# Changing a minibinder against a DUF86 protein

The starting design is a 67-residue minibinder with three helices, and it has no well-defined position on its target, a DUF86 domain-containing protein from Phaeodactylibacter sp.

Starting design: QRRRLSREELERLAERYFNRLVDADDDDDDEAFDAVVASIDEENLESAQLPKLKKLMLSSPFPPPPQ

Target: MRRKPQDKERLEHILEAANNIQEFTEGVSYEEYLQNKVLQYAIVKNFEIIGEAAHHLTKELKEKTKDKIEWRKITAFRHILVHDYWMIDFETVWNSKETKLDSLIEEVEKVIAGL

Predicted starting complex, target first:
Amino acid sequence: MRRKPQDKERLEHILEAANNIQEFTEGVSYEEYLQNKVLQYAIVKNFEIIGEAAHHLTKELKEKTKDKIEWRKITAFRHILVHDYWMIDFETVWNSKETKLDSLIEEVEKVIAGL
Amino acid sequence: QRRRLSREELERLAERYFNRLVDADDDDDDEAFDAVVASIDEENLESAQLPKLKKLMLSSPFPPPPQ
């Protein structure tokens, strides 16, 4: 029987998914992104992974790190993507990657290092 | 009667809806989450304002870059 991931493993899943988005979008303009449905959905899938992993982090970890990482918004975003994806436009997905992803990676790396 | 809200009123409404979604998700309450989503679609707004409300709501955690 497979054991459930601990907080560290969940944080590593977040990092992997965030790094996938960065890799997939390297050298890609917004205009190219809008013309590439496969890329659009690949980014959405990795945001869903980030939110799912974040949802399963312990409340203790989330409370301790909430000043640096907006966990509640991250998990709510995933909920919308999974259940109500028609509400999300791909401009919003791109803006999330452009404005939040580097900071998320940096802060998650710090949290992992302090475990 | 259908309402036309100012941009500022739409932004405040969008923030209230998003905070309700966040609270429902945080509580693992899928029924409450779905109820909030349904409430958005039931808003009595001019037809052009409902898509605008949804877009503002989803931009709250991820604002577009400044002009």

All complexes here are modelled, and the binding outcomes drawn from them are predictions, not measurements. Each mutant is built on and compared with the parent sequence, the best design so far. Changes are always in the binder.

## F62A

Binder F62, in helix 3, has no reliable contacts. Is F62A predicted to bind worse than the parent sequence?

Prediction: No, about the same, and the parent stays. Removing the aromatic ring alone leaves the binder's placement uncertain.

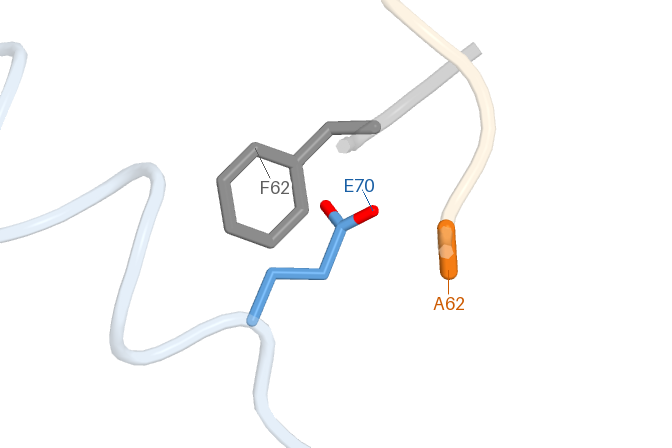
F62A near target E70, with the old binder laid onto the new pose, the old side chain gray, the new one orange and the target residue blue. The close-ups each come from a single predicted structure, whose polar contacts are dashed; some don't hold up in repeat predictions, and the text doesn't count them.

## D25E/K54L/F62E

Loop residue D25 and helix 3 residues K54 and F62 have no assignable partners. What verdict describes this mutant's expected effect?

Prediction: Decline. The binder still lacks a settled position, so contacts cannot explain the loss.

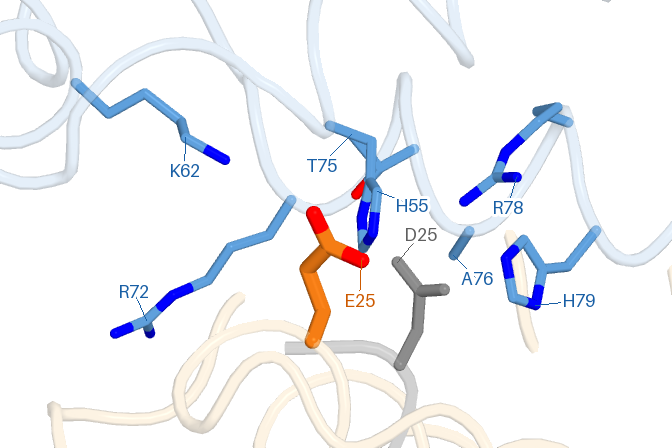
D25E among target H55, K62, R72, T75 and H79.

## D25H/V37Y/L58V

These changes affect the loop, helix 2 and helix 3 of the still unplaced binder. Do they hurt or help predicted binding?

Prediction: Neither, and they are not kept. A defined pose does appear: binder H25 hydrogen-bonds to target T75 and H79, Y37 lies against target H83 and hydrogen-bonds to target D84, and V58 meets target I80.

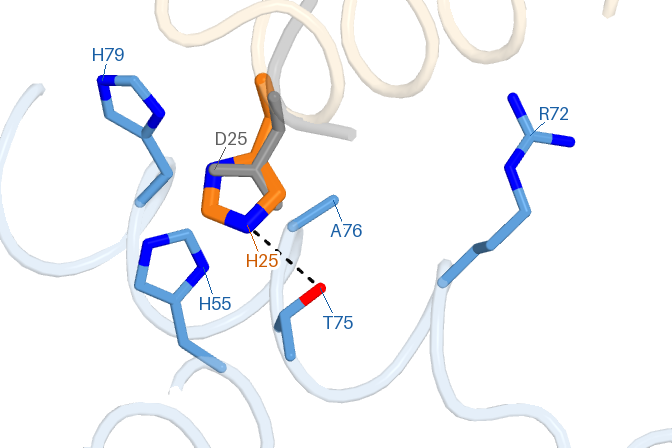
D25H with target H55, R72, T75, A76 and H79.

## F33Q/P65V

Neither F33 in helix 2 nor P65 in the tail has dependable contacts. How does this pair rate as a modification?

Prediction: Harmful, most likely. Losing an aromatic side chain may cost packing, but no clear pose supports that idea.

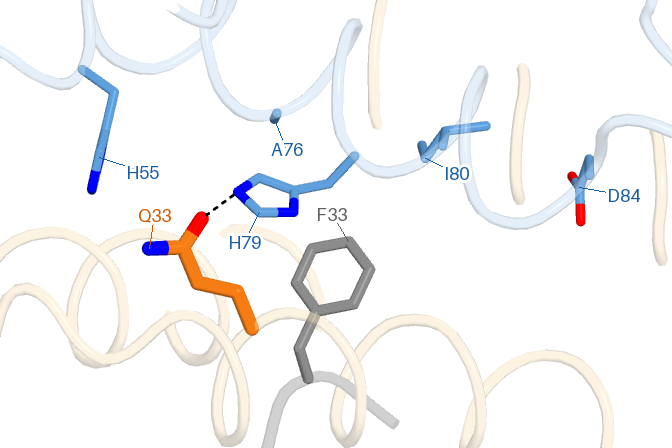
F33Q near target H79, I80 and D84.

## P61A/F62A/P64L

P61 and F62 end helix 3 and P64 follows in the tail, all without established partners. After these changes, how well is the binder expected to bind?

Prediction: Probably better, and this becomes the parent sequence. Binder A61 rests on target F77, A62 grazes target K73, F77 and S96, and L64 meets target K100. Since F62A alone is neutral, the proline replacements probably matter, perhaps by letting the helix finish more regularly.

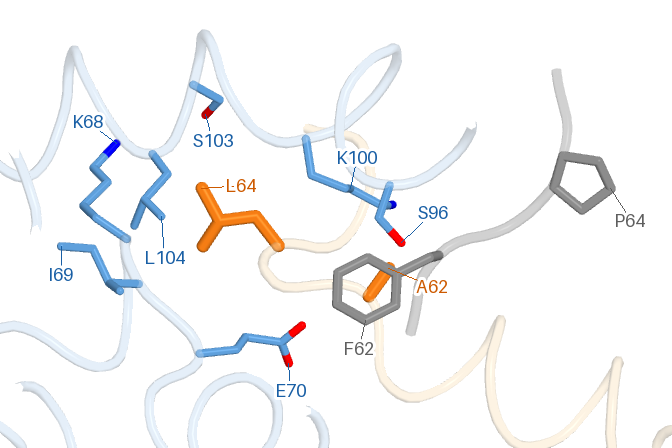
F62A and P64L near target E70, S96, K100 and S103.

## D29S/P51A/P63G

D29 in helix 2 and P51 in helix 3 make no lasting contact, while tail residue P63 leans on target K100. Is this mutant predicted to bind worse?

Prediction: No, better, and all three changes carry forward. Binder G63 hydrogen-bonds through its backbone to target K100, A51 brushes target M87, and S29 has no steady partner. Binder K54 also gains a salt bridge to target D84. Replacing rigid prolines may let the backbone settle, though no change is isolated.

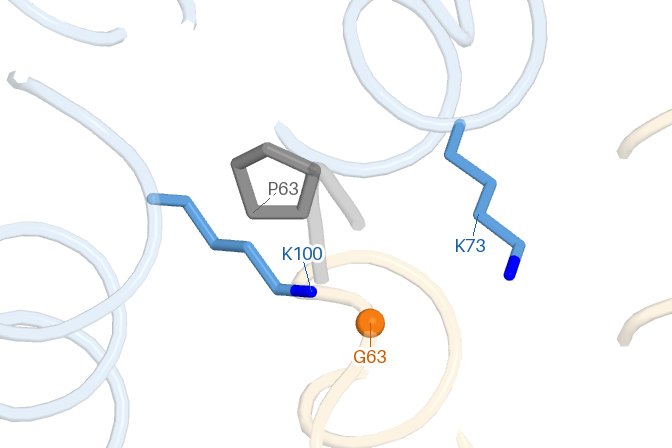
P63G with target K73 and K100, the old binder laid onto the new pose.

## L21F/L58F/L64R

L21 in helix 1 touches target A76 and I80. Binder L58 nestles among target F77, I80, L81 and T92, and L64 now lies on target N95 and T99. What is the expected consequence?

Prediction: Decline, and a large one. The binder shifts. Its F21 gains a backbone hydrogen bond to target R72, F58 additionally reaches target I88 and D89, and R64 has no steady contact. The rings may be too bulky, while arginine may release the tail.

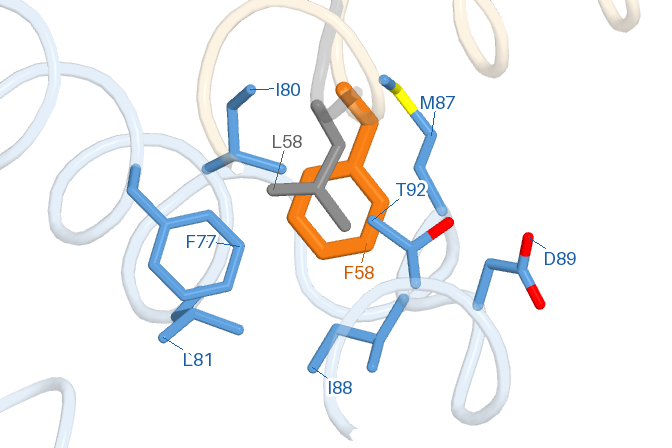
L58F among target F77, I80, L81, I88, D89 and T92.

## V37L/A62P/L64Q

Binder V37 touches target H83, A62 touches target F77, and L64 touches target N95 and T99. Do these changes hurt or help predicted binding?

Prediction: They hurt greatly. The binder loses its defined position. Proline, which lacks the backbone NH used in helical hydrogen bonds, is one plausible cause.

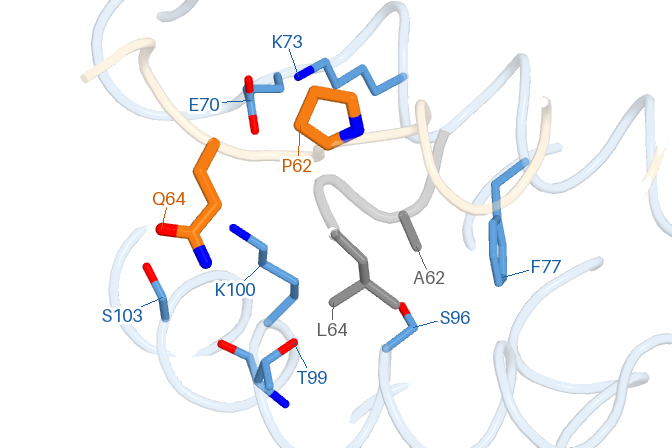
L64Q and A62P near target F77, S96, T99 and K100, the mutant laid onto the earlier design's pose.

## K55D/A62V/L64F

K55 in helix 3 forms salt bridges with target D89 and E91. Binder A62 rests on target F77, and L64 on target N95 and T99. How does this mutant rate?

Prediction: Harmful, most likely. Binder D55 puts a negative charge beside target D89, probably turning attraction into repulsion. V62 extends to target S96 and K100, while F64 only skims the latter.

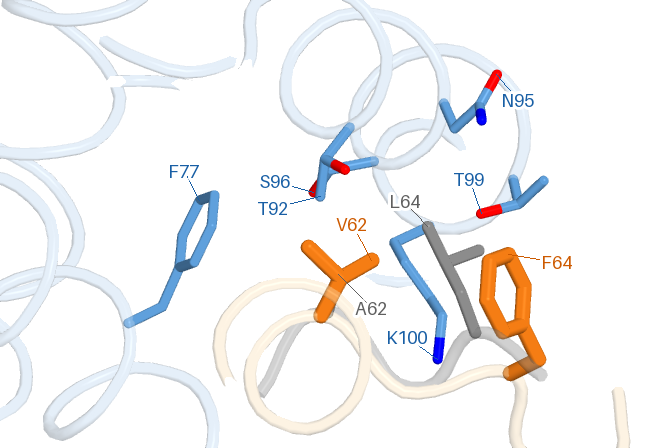
A62V and L64F with target F77, N95, S96, T99 and K100.

## F18Y/A61L

F18 in helix 1 lies against target K73, and binder A61 against target A76 and F77. With both enlarged, how well is the binder expected to bind?

Prediction: Probably less well. Binder Y18 adds a hydrogen bond to target K73, and L61 reaches target K73 and I80, but binder V22 and D23 lose contacts with target R72. Extra bulk may ease helix 1 out of place.

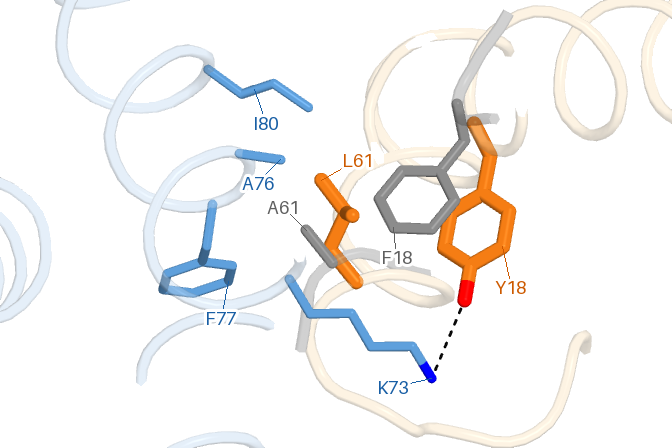
A61L and F18Y with target K73, A76, F77 and I80.

## L64E

Binder L64 lies across target N95 and T99. Is L64E predicted to bind worse than the parent sequence?

Prediction: Yes, it is worse. E64 keeps only target N95, and neighbouring G63 loses its hydrogen bond to target K100. This single change suggests that nonpolar leucine holds the tail better than a carboxylate, which favors water.

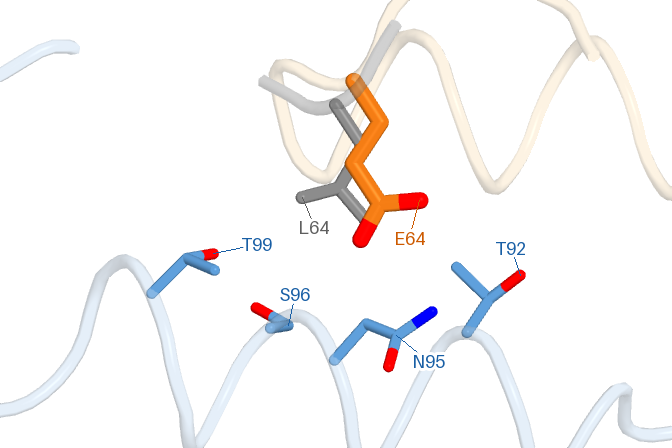
L64E with target T92, N95, S96 and T99.

## D23S/A62P

D23 in helix 1 forms a salt bridge with target R72, and binder A62 meets target F77. Which word sums up the expected effect?

Prediction: Decline, a steep one. The binder moves, with S23 scarcely reaching target R72 and P62 leaving target F77 for S96. Both the lost charge pair and a distorted helix end could contribute.

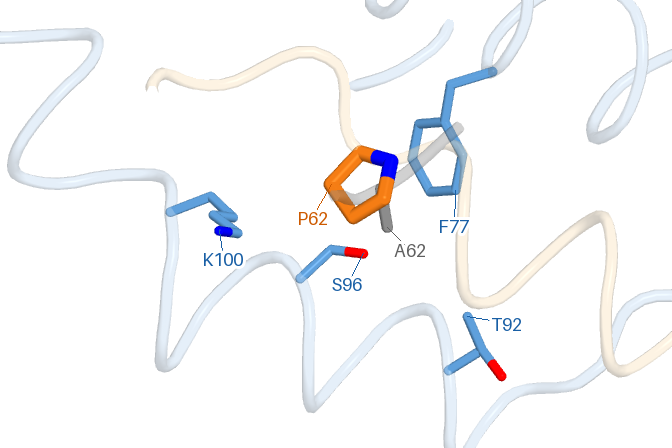
A62P with target F77, T92, S96 and K100.

## K54Y

K54 in helix 3 touches target M87 and forms a salt bridge with target D84. Does tyrosine hurt or help predicted binding?

Prediction: It helps greatly and joins the parent sequence. Y54 lies against target H83 and D84, where a broad ring plausibly fits better than a flexible lysine, despite the lost charge pair. Elsewhere, binder V22 gains a backbone hydrogen bond to target R72 as binder D26 loses that partner, and binder D25 trades target T75 for a salt bridge with target K59.

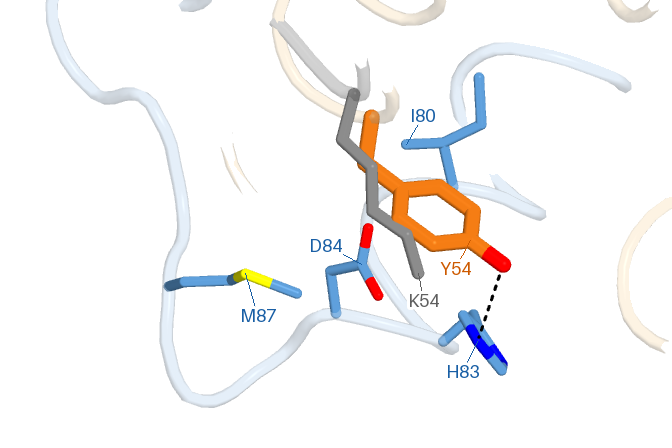
K54Y with target I80, H83, D84 and M87.

## D30E/S59A/A62M

D30 in helix 2 hydrogen-bonds to target H79, and S59 in helix 3 to target T92. Binder A62 touches target F77. How does this combination rate?

Prediction: Very harmful, most likely. Both hydrogen bonds go, leaving E30 against target H79 and A59 just reaching target T92. Binder M62 spreads onto target S96 and K100, possibly crowding a site suited to alanine.

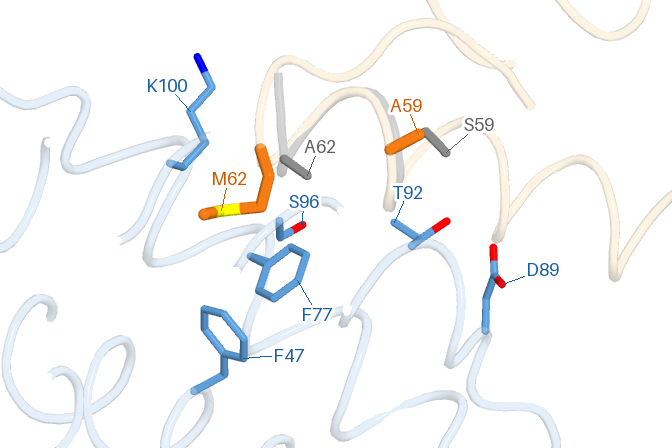
A62M and S59A with target F77, T92, S96 and K100.

## D34E/S59K

D34 in helix 2 has no steady partner, while binder S59 hydrogen-bonds to target T92. How well is this mutant expected to bind?

Prediction: Probably better, making it the parent sequence. E34 stays off the interface, while binder K59 and L64 now both rest on target T92. Lysine's long carbon chain may compensate for the hydrogen bond, although neither change is tested alone.

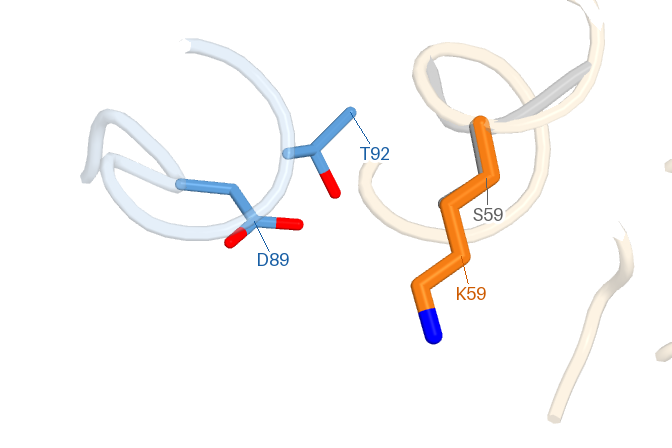
S59K with target D89 and T92.

## L21V/S47P

Binder L21 touches target A76, and S47 in helix 3 makes no lasting contact. Is this mutant predicted to bind worse?

Prediction: No, it is about equivalent, and the parent stays. V21 still meets target A76 and P47 has no partner, so a smaller nonpolar residue seems sufficient at position 21.

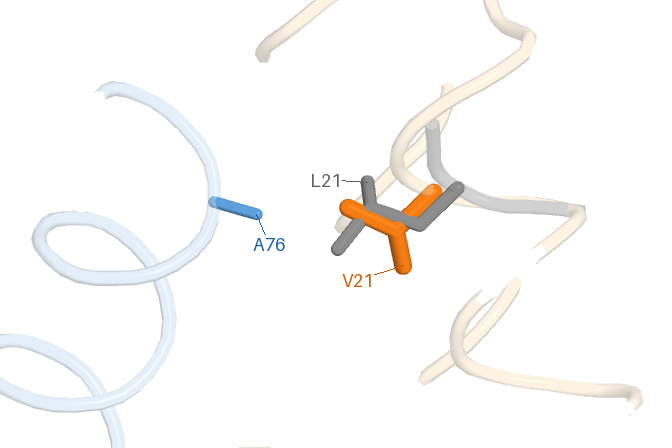
L21V beside target A76.

## L21V/S60M/P65D

Binder L21 rests on target A76, S60 in helix 3 grazes target K73, and tail residue P65 has no steady partner. What is the expected effect?

Prediction: None, so the changes are not kept. Each new residue repeats the old one's contacts or lack of them, which probably explains the tolerance.

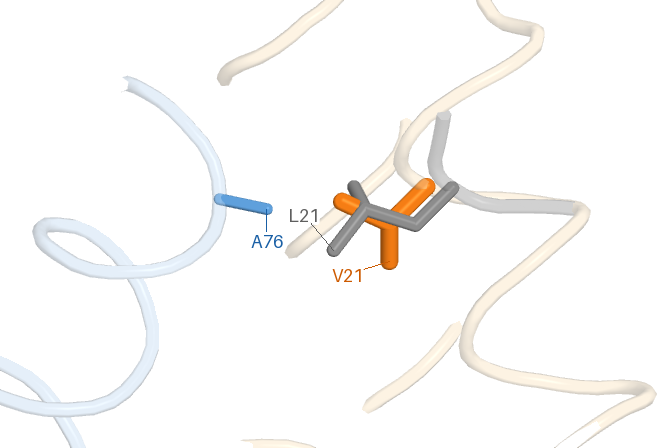
L21V with target A76.

## The final design

The best design is D29S/D34E/P51A/K54Y/S59K/P61A/F62A/P63G/P64L. It has a confidently modelled interface and is predicted to bind far better than the start.

Final sequence: QRRRLSREELERLAERYFNRLVDADDDDSDEAFEAVVASIDEENLESAQLAKLYKLMLKSAAGLPPQ

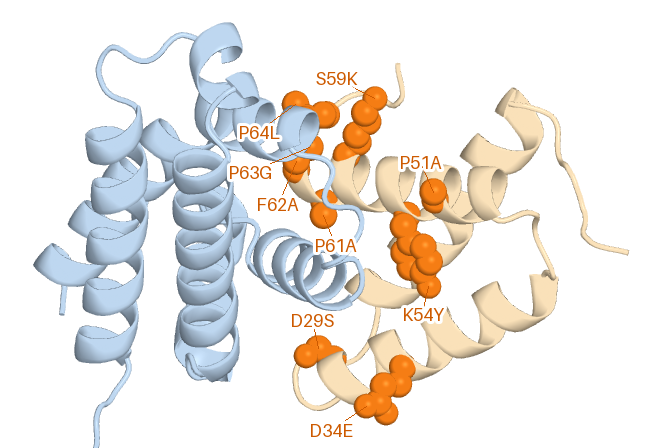
The final complex, with the target pale blue, the binder pale orange and side chains that differ from the start as orange spheres.

## What this target wants

The predictions favor a largely nonpolar face on binder helix 3. Leucine at 58 fits among target F77, I80, L81 and T92, and small alanines at 61 and 62 sit against target F77. Tyrosine at 54, on target H83 and D84, is the clearest single gain. Lysines at 55 and 59 meet target D89 and T92, and leucine at 64 holds the tail on target T92 and N95.

Around this patch, nonpolar binder F18, L21, F33 and V37 cover target K73, A76, H79, I80 and H83. The binder's acidic D25–D27 loop pairs with target K59 and K62, its S29 hydrogen-bonds to target H55, and its backbone at 22 and 24 engages target R72.

The predictions disfavor glutamate at binder position 64. On the weaker evidence of combined changes, they also argue against other replacements of L64, proline near the end of helix 3, extra bulk at 58, 61 or 62, and a negative charge at 55.